Scientist: The target is an antibiotic biosynthesis monooxygenase from Gammaproteobacteria, possibly just one domain, and the binder is a nanobody.

Target: MAIGMIARIKIQEGKNDEFEAVFKKLEAAVAENEDGCNFYSCHRTEDPNVYVVLEQYKDGDAMAAHGKSDHFRTFGREMGAFMDGRPDLEQLTSIS

Starting nanobody: QVQLQESGGGLVQAGGSLRLSCAASGNIRFIFEFGWYRQAPGKERELVAGIDAYGGTDYADSVKGRFTISRDNAKNTVYLQMNSLKPEDTAVYYCAVSTSVSGFKEEEYEYWGQGTQVTVSS

Where is the site?

Colleague: It spans the target's helical residues from Met63 to Gly80, strand residues including Met5, Glu55 and Leu89, and a loop carrying Arg86. Numbering is sequential along each chain, not by an antibody scheme. All structures and outcomes here are a model's predictions, plausible but unverified by experiment.

Scientist: The first round mutates the nanobody's arginine 29 to leucine, phenylalanine 30 to proline and glutamate 108 to tyrosine. Arg29 grazes target Arg86, Phe30 rests against it with a backbone hydrogen bond, and Glu108 forms a salt bridge with target Arg77.

Colleague: The trio is predicted to boost binding and is carried forward. Leu29 and Pro30 lie against Arg86, and Tyr108 against Arg77. Removing a positive charge near Arg86 may help, though no mutation is tested alone.

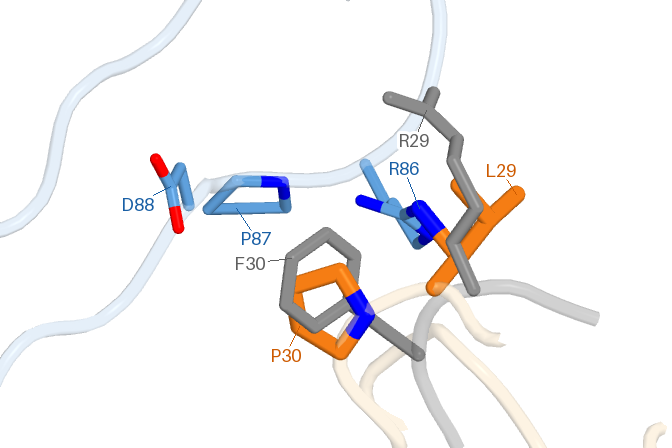
Phenylalanine 30 to proline and arginine 29 to leucine by Arg86, Pro87 and Asp88, with old side chains gray, new ones orange and target residues blue. Throughout, dashed lines are the polar contacts of just the one model drawn; some don't hold up in repeat predictions, and the text doesn't count them.

Scientist: From there, what about leucine 29 to proline, glycine 55 to histidine and valine 101 to phenylalanine? Leu29 meets target Arg86, Gly55 brushes Ala64, and Val101 contacts Phe72, Arg73 and Arg77.

Colleague: Predicted affinity is lower, so they are dropped. The model finds no reliable pose; phenylalanine may be too bulky for the space valine fills.

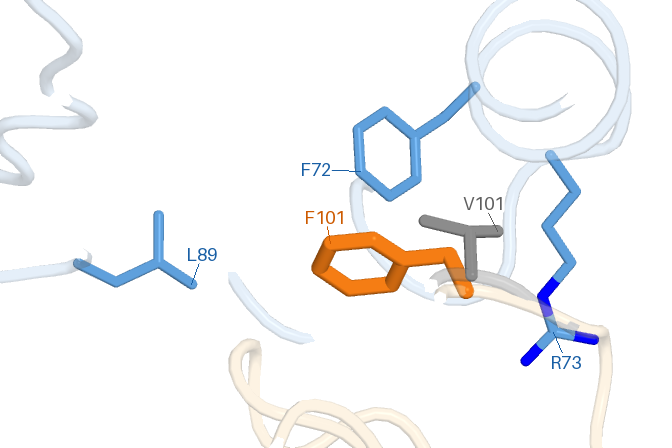
Valine 101 to phenylalanine near target Phe72, Arg73 and Leu89.

Scientist: And threonine 57 to valine with aspartate 58 to alanine? Thr57 has a backbone hydrogen bond with target Lys68, and Asp58 pairs with Arg73.

Colleague: That is expected to be a much weaker binder, with no dependable placement. Stripping polar groups beside two positive residues is a plausible cause.

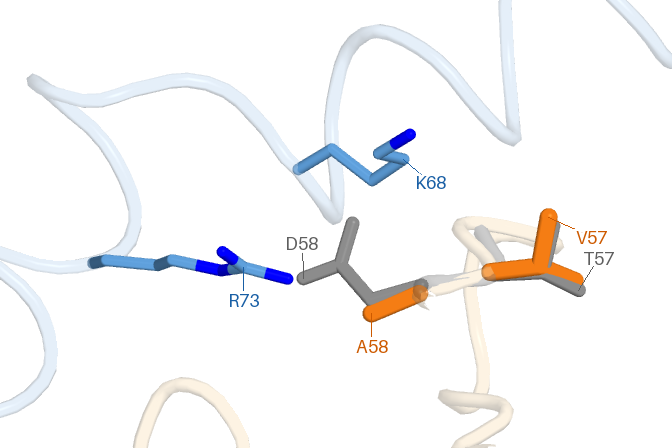
Threonine 57 to valine and aspartate 58 to alanine, overlaid on the earlier pose by target Lys68 and Arg73.

Scientist: Next come proline 30 to threonine, tyrosine 54 to tryptophan and serine 102 to aspartate. Pro30 touches target Arg86 and Ser102 skims Arg77. Tyr54 nestles among Met5, Tyr57, Met63, His66 and Phe72, hydrogen-bonding to Glu55.

Colleague: The set is computed to be strongly unfavorable, and its pose is uncertain. Tryptophan is larger and lacks tyrosine's hydroxyl, so it may not suit that pocket.

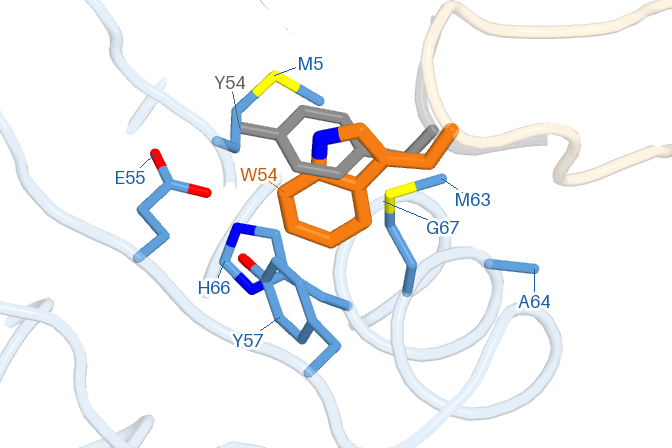
Tyrosine 54 to tryptophan, overlaid on the earlier pose among target Met5, Glu55, Tyr57 and Met63.

Scientist: What of tyrosine 54 to lysine in that pocket, with threonine 57 to leucine by target Lys68 and tyrosine 108 to serine by Arg77?

Colleague: It is far inferior by the score, without a trustworthy pose. Lysine could in principle pair with target Glu55, but probably cannot replace a ring among greasy neighbors.

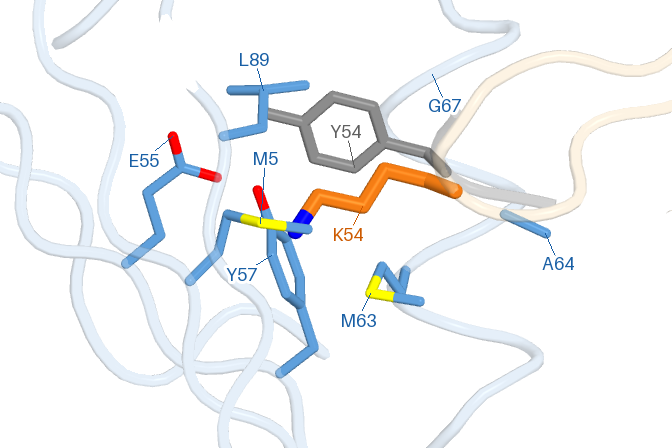
Tyrosine 54 to lysine, overlaid on the earlier pose near target Met5, Glu55 and Tyr57.

Scientist: Suppose we take valine 101 to isoleucine and tyrosine 108 to glutamate. Both old residues meet target Arg77, and Val101 also Phe72 and Arg73.

Colleague: Predicted affinity is about level, so the best design so far stands. Ile101 additionally reaches Gly76, while Glu108 has no lasting contact and the nanobody's Phe104 leaves Arg73. Gains and losses may cancel.

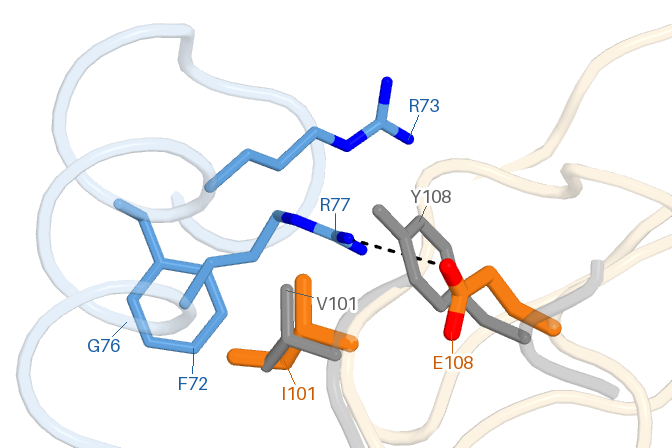
Valine 101 to isoleucine and tyrosine 108 to glutamate by target Phe72, Arg73, Gly76 and Arg77.

Scientist: How about proline 30 to isoleucine, tyrosine 54 to serine and tyrosine 108 to lysine? They currently contact target Arg86, the pocket and Arg77, respectively.

Colleague: They are predicted to diminish binding sharply, and no clear pose emerges. Serine would leave the pocket mostly empty, and lysine could repel Arg77.

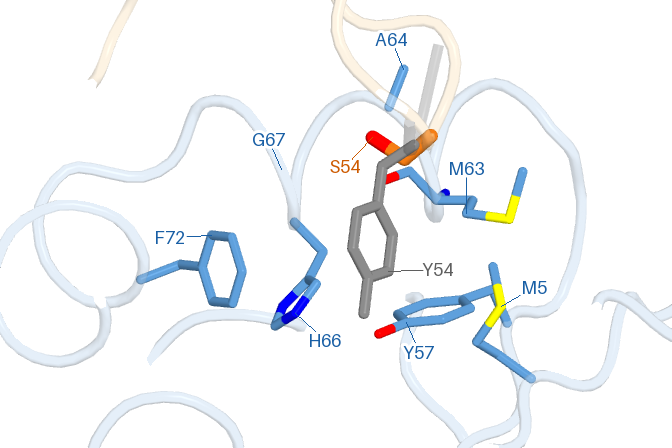
Tyrosine 54 to serine, overlaid on the earlier pose near target Met5, Tyr57, His66 and Phe72.

Scientist: Another round has proline 30 to tyrosine, glycine 56 to aspartate and tyrosine 108 to tryptophan. Pro30 and Tyr108 sit on their target arginines, and Gly56 lightly touches Ala64 and Lys68.

Colleague: Expect a far weaker binder. The model cannot place it reliably; all three side chains grow, so crowding is one possibility.

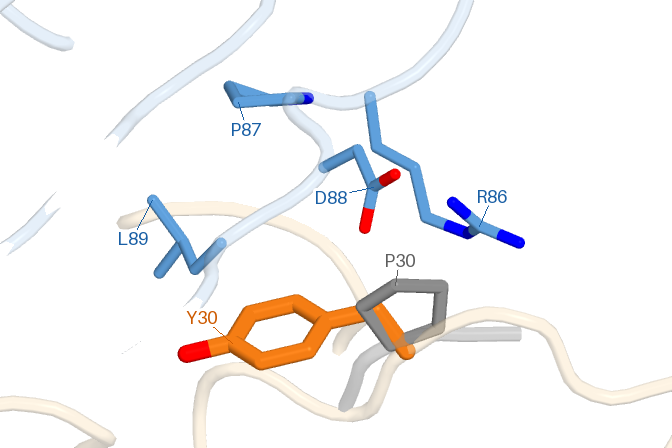
Proline 30 to tyrosine, overlaid on the earlier pose by target Arg86, Pro87 and Asp88.

Scientist: What about threonine 57 to tyrosine and threonine 99 to aspartate? Thr57 bonds with target Lys68, and Thr99 leans on Arg86.

Colleague: The pair is computed to be roughly neutral and is not kept. Asp99 gains a salt bridge with Arg86, while Tyr57 lies against Lys68 without the backbone hydrogen bond. One may offset the other.

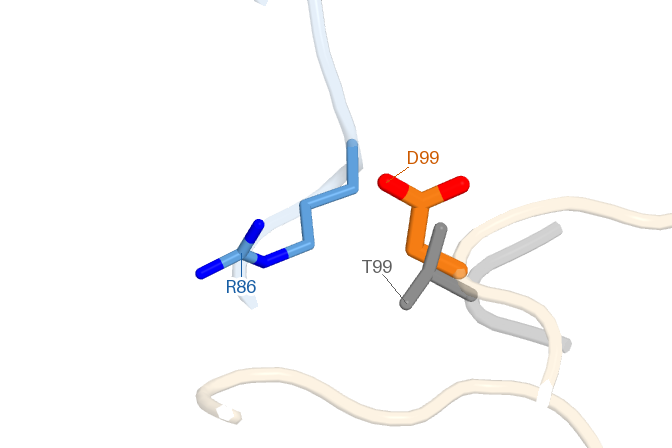
Threonine 99 to aspartate beside target Arg86.

Scientist: And aspartate 52 to glutamate with aspartate 58 to glutamate? Asp52 grazes target Gly67, Lys68 and Arg73, and Asp58 pairs with Arg73.

Colleague: By the score it is about equal, so neither is adopted. Glu52 rests on Gly67 and Glu58 retains the salt bridge, suggesting that extra length is tolerated when the charge stays.

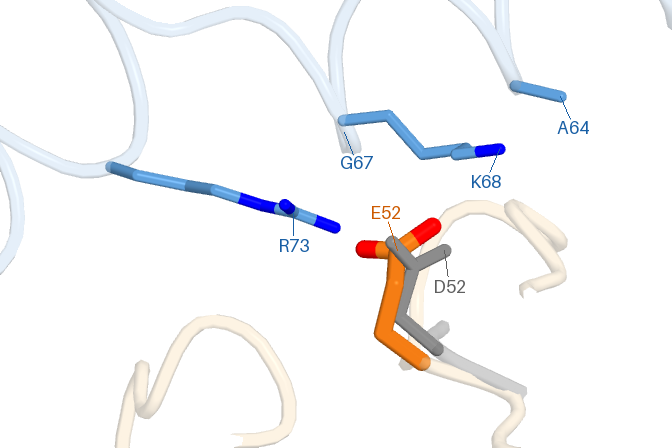
Aspartate 52 to glutamate near target Ala64, Gly67, Lys68 and Arg73.

Scientist: Then glycine 56 to arginine and phenylalanine 104 to tyrosine? Gly56 skims target Ala64 and Lys68, and Phe104 lies against Arg73.

Colleague: Predicted affinity is much lower, with no settled pose. Both replacements of Gly56, opposite in charge, occur in much poorer variants, hinting that space or backbone flexibility matters there.

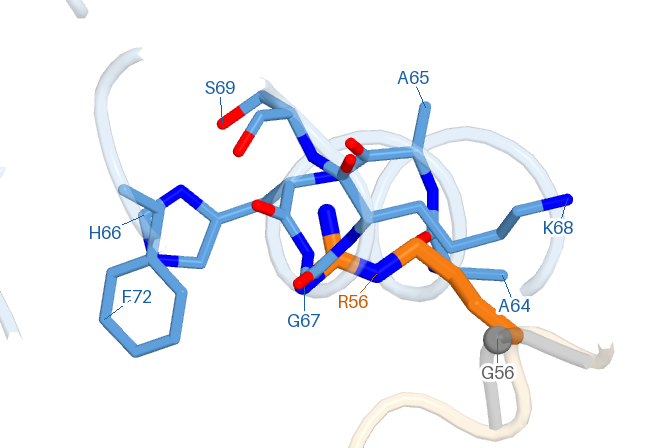
Glycine 56 to arginine, overlaid on the earlier pose by target Ala64, Gly67 and Lys68.

Scientist: Consider isoleucine 31 to proline and glycine 55 to leucine. Ile31 has no stable contact, and Gly55 only brushes target Ala64.

Colleague: This is expected to be a stronger binder and becomes the best design so far. Leu55 settles against target Met63, a hydrophobic match that may explain the gain. Pro31 grazes Arg86 and Leu29 reaches Asp88, though Pro30 loses Arg86.

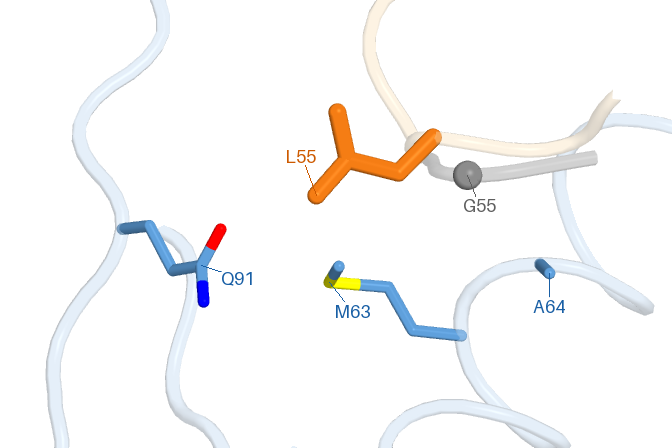
Glycine 55 to leucine near target Met63, Ala64 and Gln91.

Scientist: On that design, what about threonine 99 to aspartate with serine 100 to asparagine? Thr99 touches target Arg86, while Ser100 has no regular partner.

Colleague: They are computed to be favorable, and both stay. Asp99 again forms its salt bridge, and Asn100 lightly meets target Gly80 and Met83. Charge pairing is the likelier reason, although Asp99 gave no net gain alongside the nanobody's Tyr57.

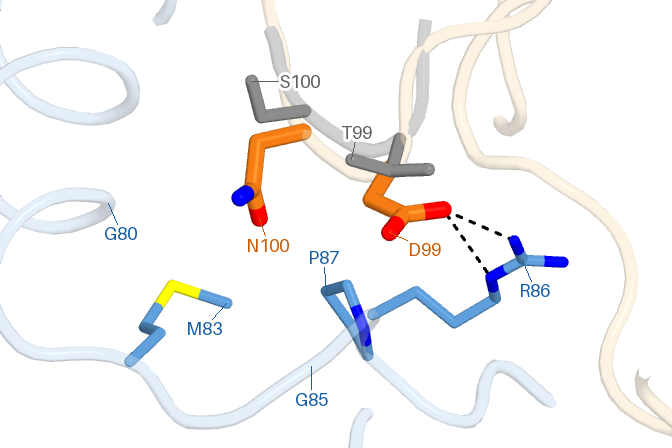
Threonine 99 to aspartate and serine 100 to asparagine by target Gly80, Met83 and Arg86.

Scientist: Next are isoleucine 28 to methionine and phenylalanine 34 to tyrosine. Neither old residue consistently touches the target.

Colleague: The result is superior by the score and is carried forward. The new residues make no steady contact either, so the cause is unclear, though Pro31 now sits more fully against target Arg86.

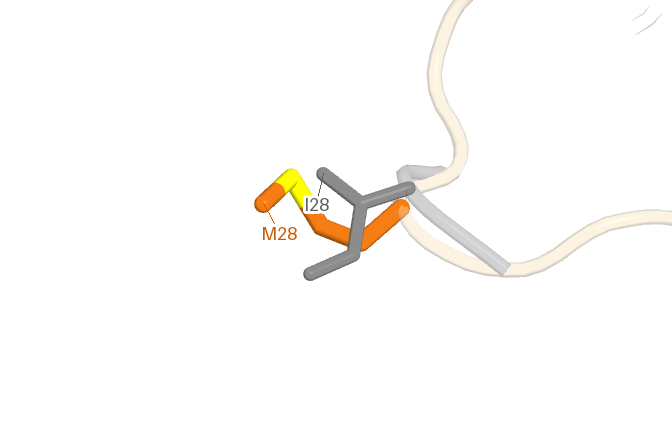
Isoleucine 28 to methionine, with no target residue close enough to draw.

Scientist: What about valine 101 to isoleucine with lysine 105 to arginine? Val101 contacts target Phe72, Arg73, Gly76 and Arg77; Lys105 has no lasting contact.

Colleague: The pair is predicted to diminish binding and is dropped. Ile101 adds no partners, and Arg105 approaches target Arg77, probably causing repulsion. Pro31 also loses target Arg86, and Phe32 loses Pro87.

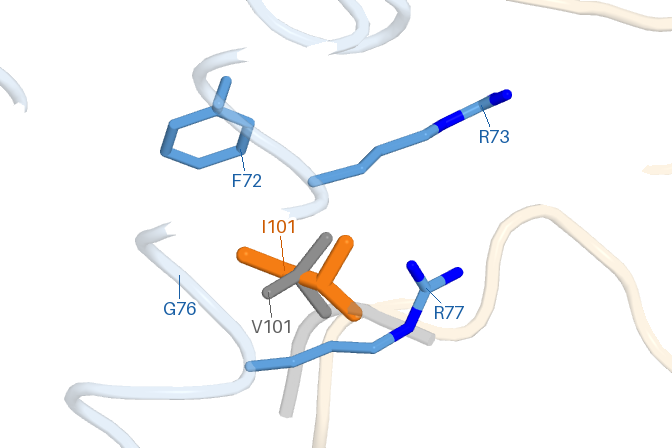
Valine 101 to isoleucine among target Phe72, Arg73, Gly76 and Arg77.

Scientist: And valine 101 to isoleucine, at that same patch, with glutamate 110 to aspartate? Glu110 has no steady target partner.

Colleague: Predicted affinity is lower here too. Asp110 gains no contact, and although Ser102 adds a backbone hydrogen bond with target Arg77, Phe32 again loses Pro87. The shared isoleucine may be responsible, but it was in a neutral pair on an earlier design.

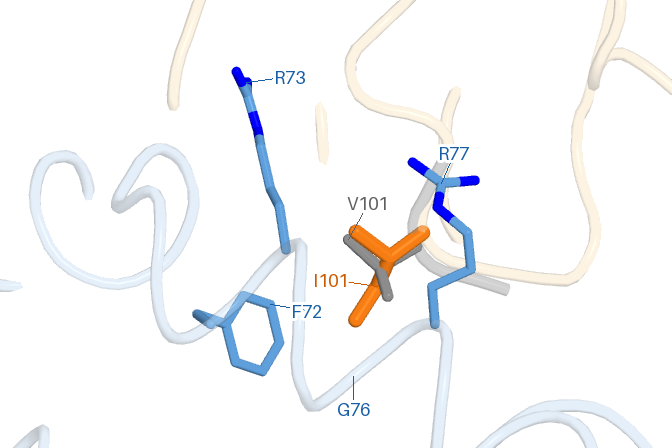
Valine 101 to isoleucine beside target Phe72, Arg73, Gly76 and Arg77.

Scientist: Which design is best overall?

Colleague: The one completed by Met28 and Tyr34, which also carries Leu29, Pro30, Pro31, Leu55, Asp99, Asn100 and Tyr108. It is expected to be a far stronger binder than the start, with a confidently modelled interface.

Its sequence is: QVQLQESGGGLVQAGGSLRLSCAASGNMLPPFEYGWYRQAPGKERELVAGIDAYLGTDYADSVKGRFTISRDNAKNTVYLQMNSLKPEDTAVYYCAVSDNVSGFKEEYYEYWGQGTQVTVSS

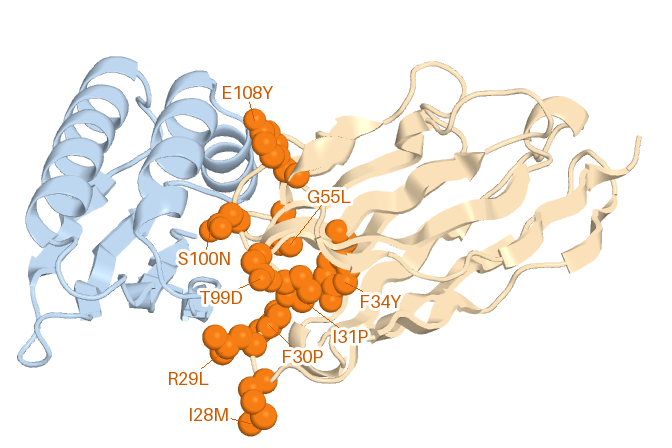
The whole final complex, with the target pale blue, the nanobody pale orange and side chains that differ from the start as orange spheres.

Scientist: So what does this target want from a binder?

Colleague: The predictions favor tyrosine at nanobody position 54, filling the pocket and hydrogen-bonding to target Glu55, with Leu55 against Met63 and Phe32 against Phe72, Pro87 and Leu89. Around target Arg86, they favor uncharged Leu29 and Pro31 plus acidic Asp99. Along the target's helical stretch, they favor compact Val101, Tyr108 on Arg77, Thr57 bonding with Lys68, and probably an acid at nanobody position 58.

They disfavor replacing Tyr54 or Gly56, putting a bulky ring at 101, and bringing positive charge near the target's arginines. Since every round combines mutations, each single-position preference remains an inference.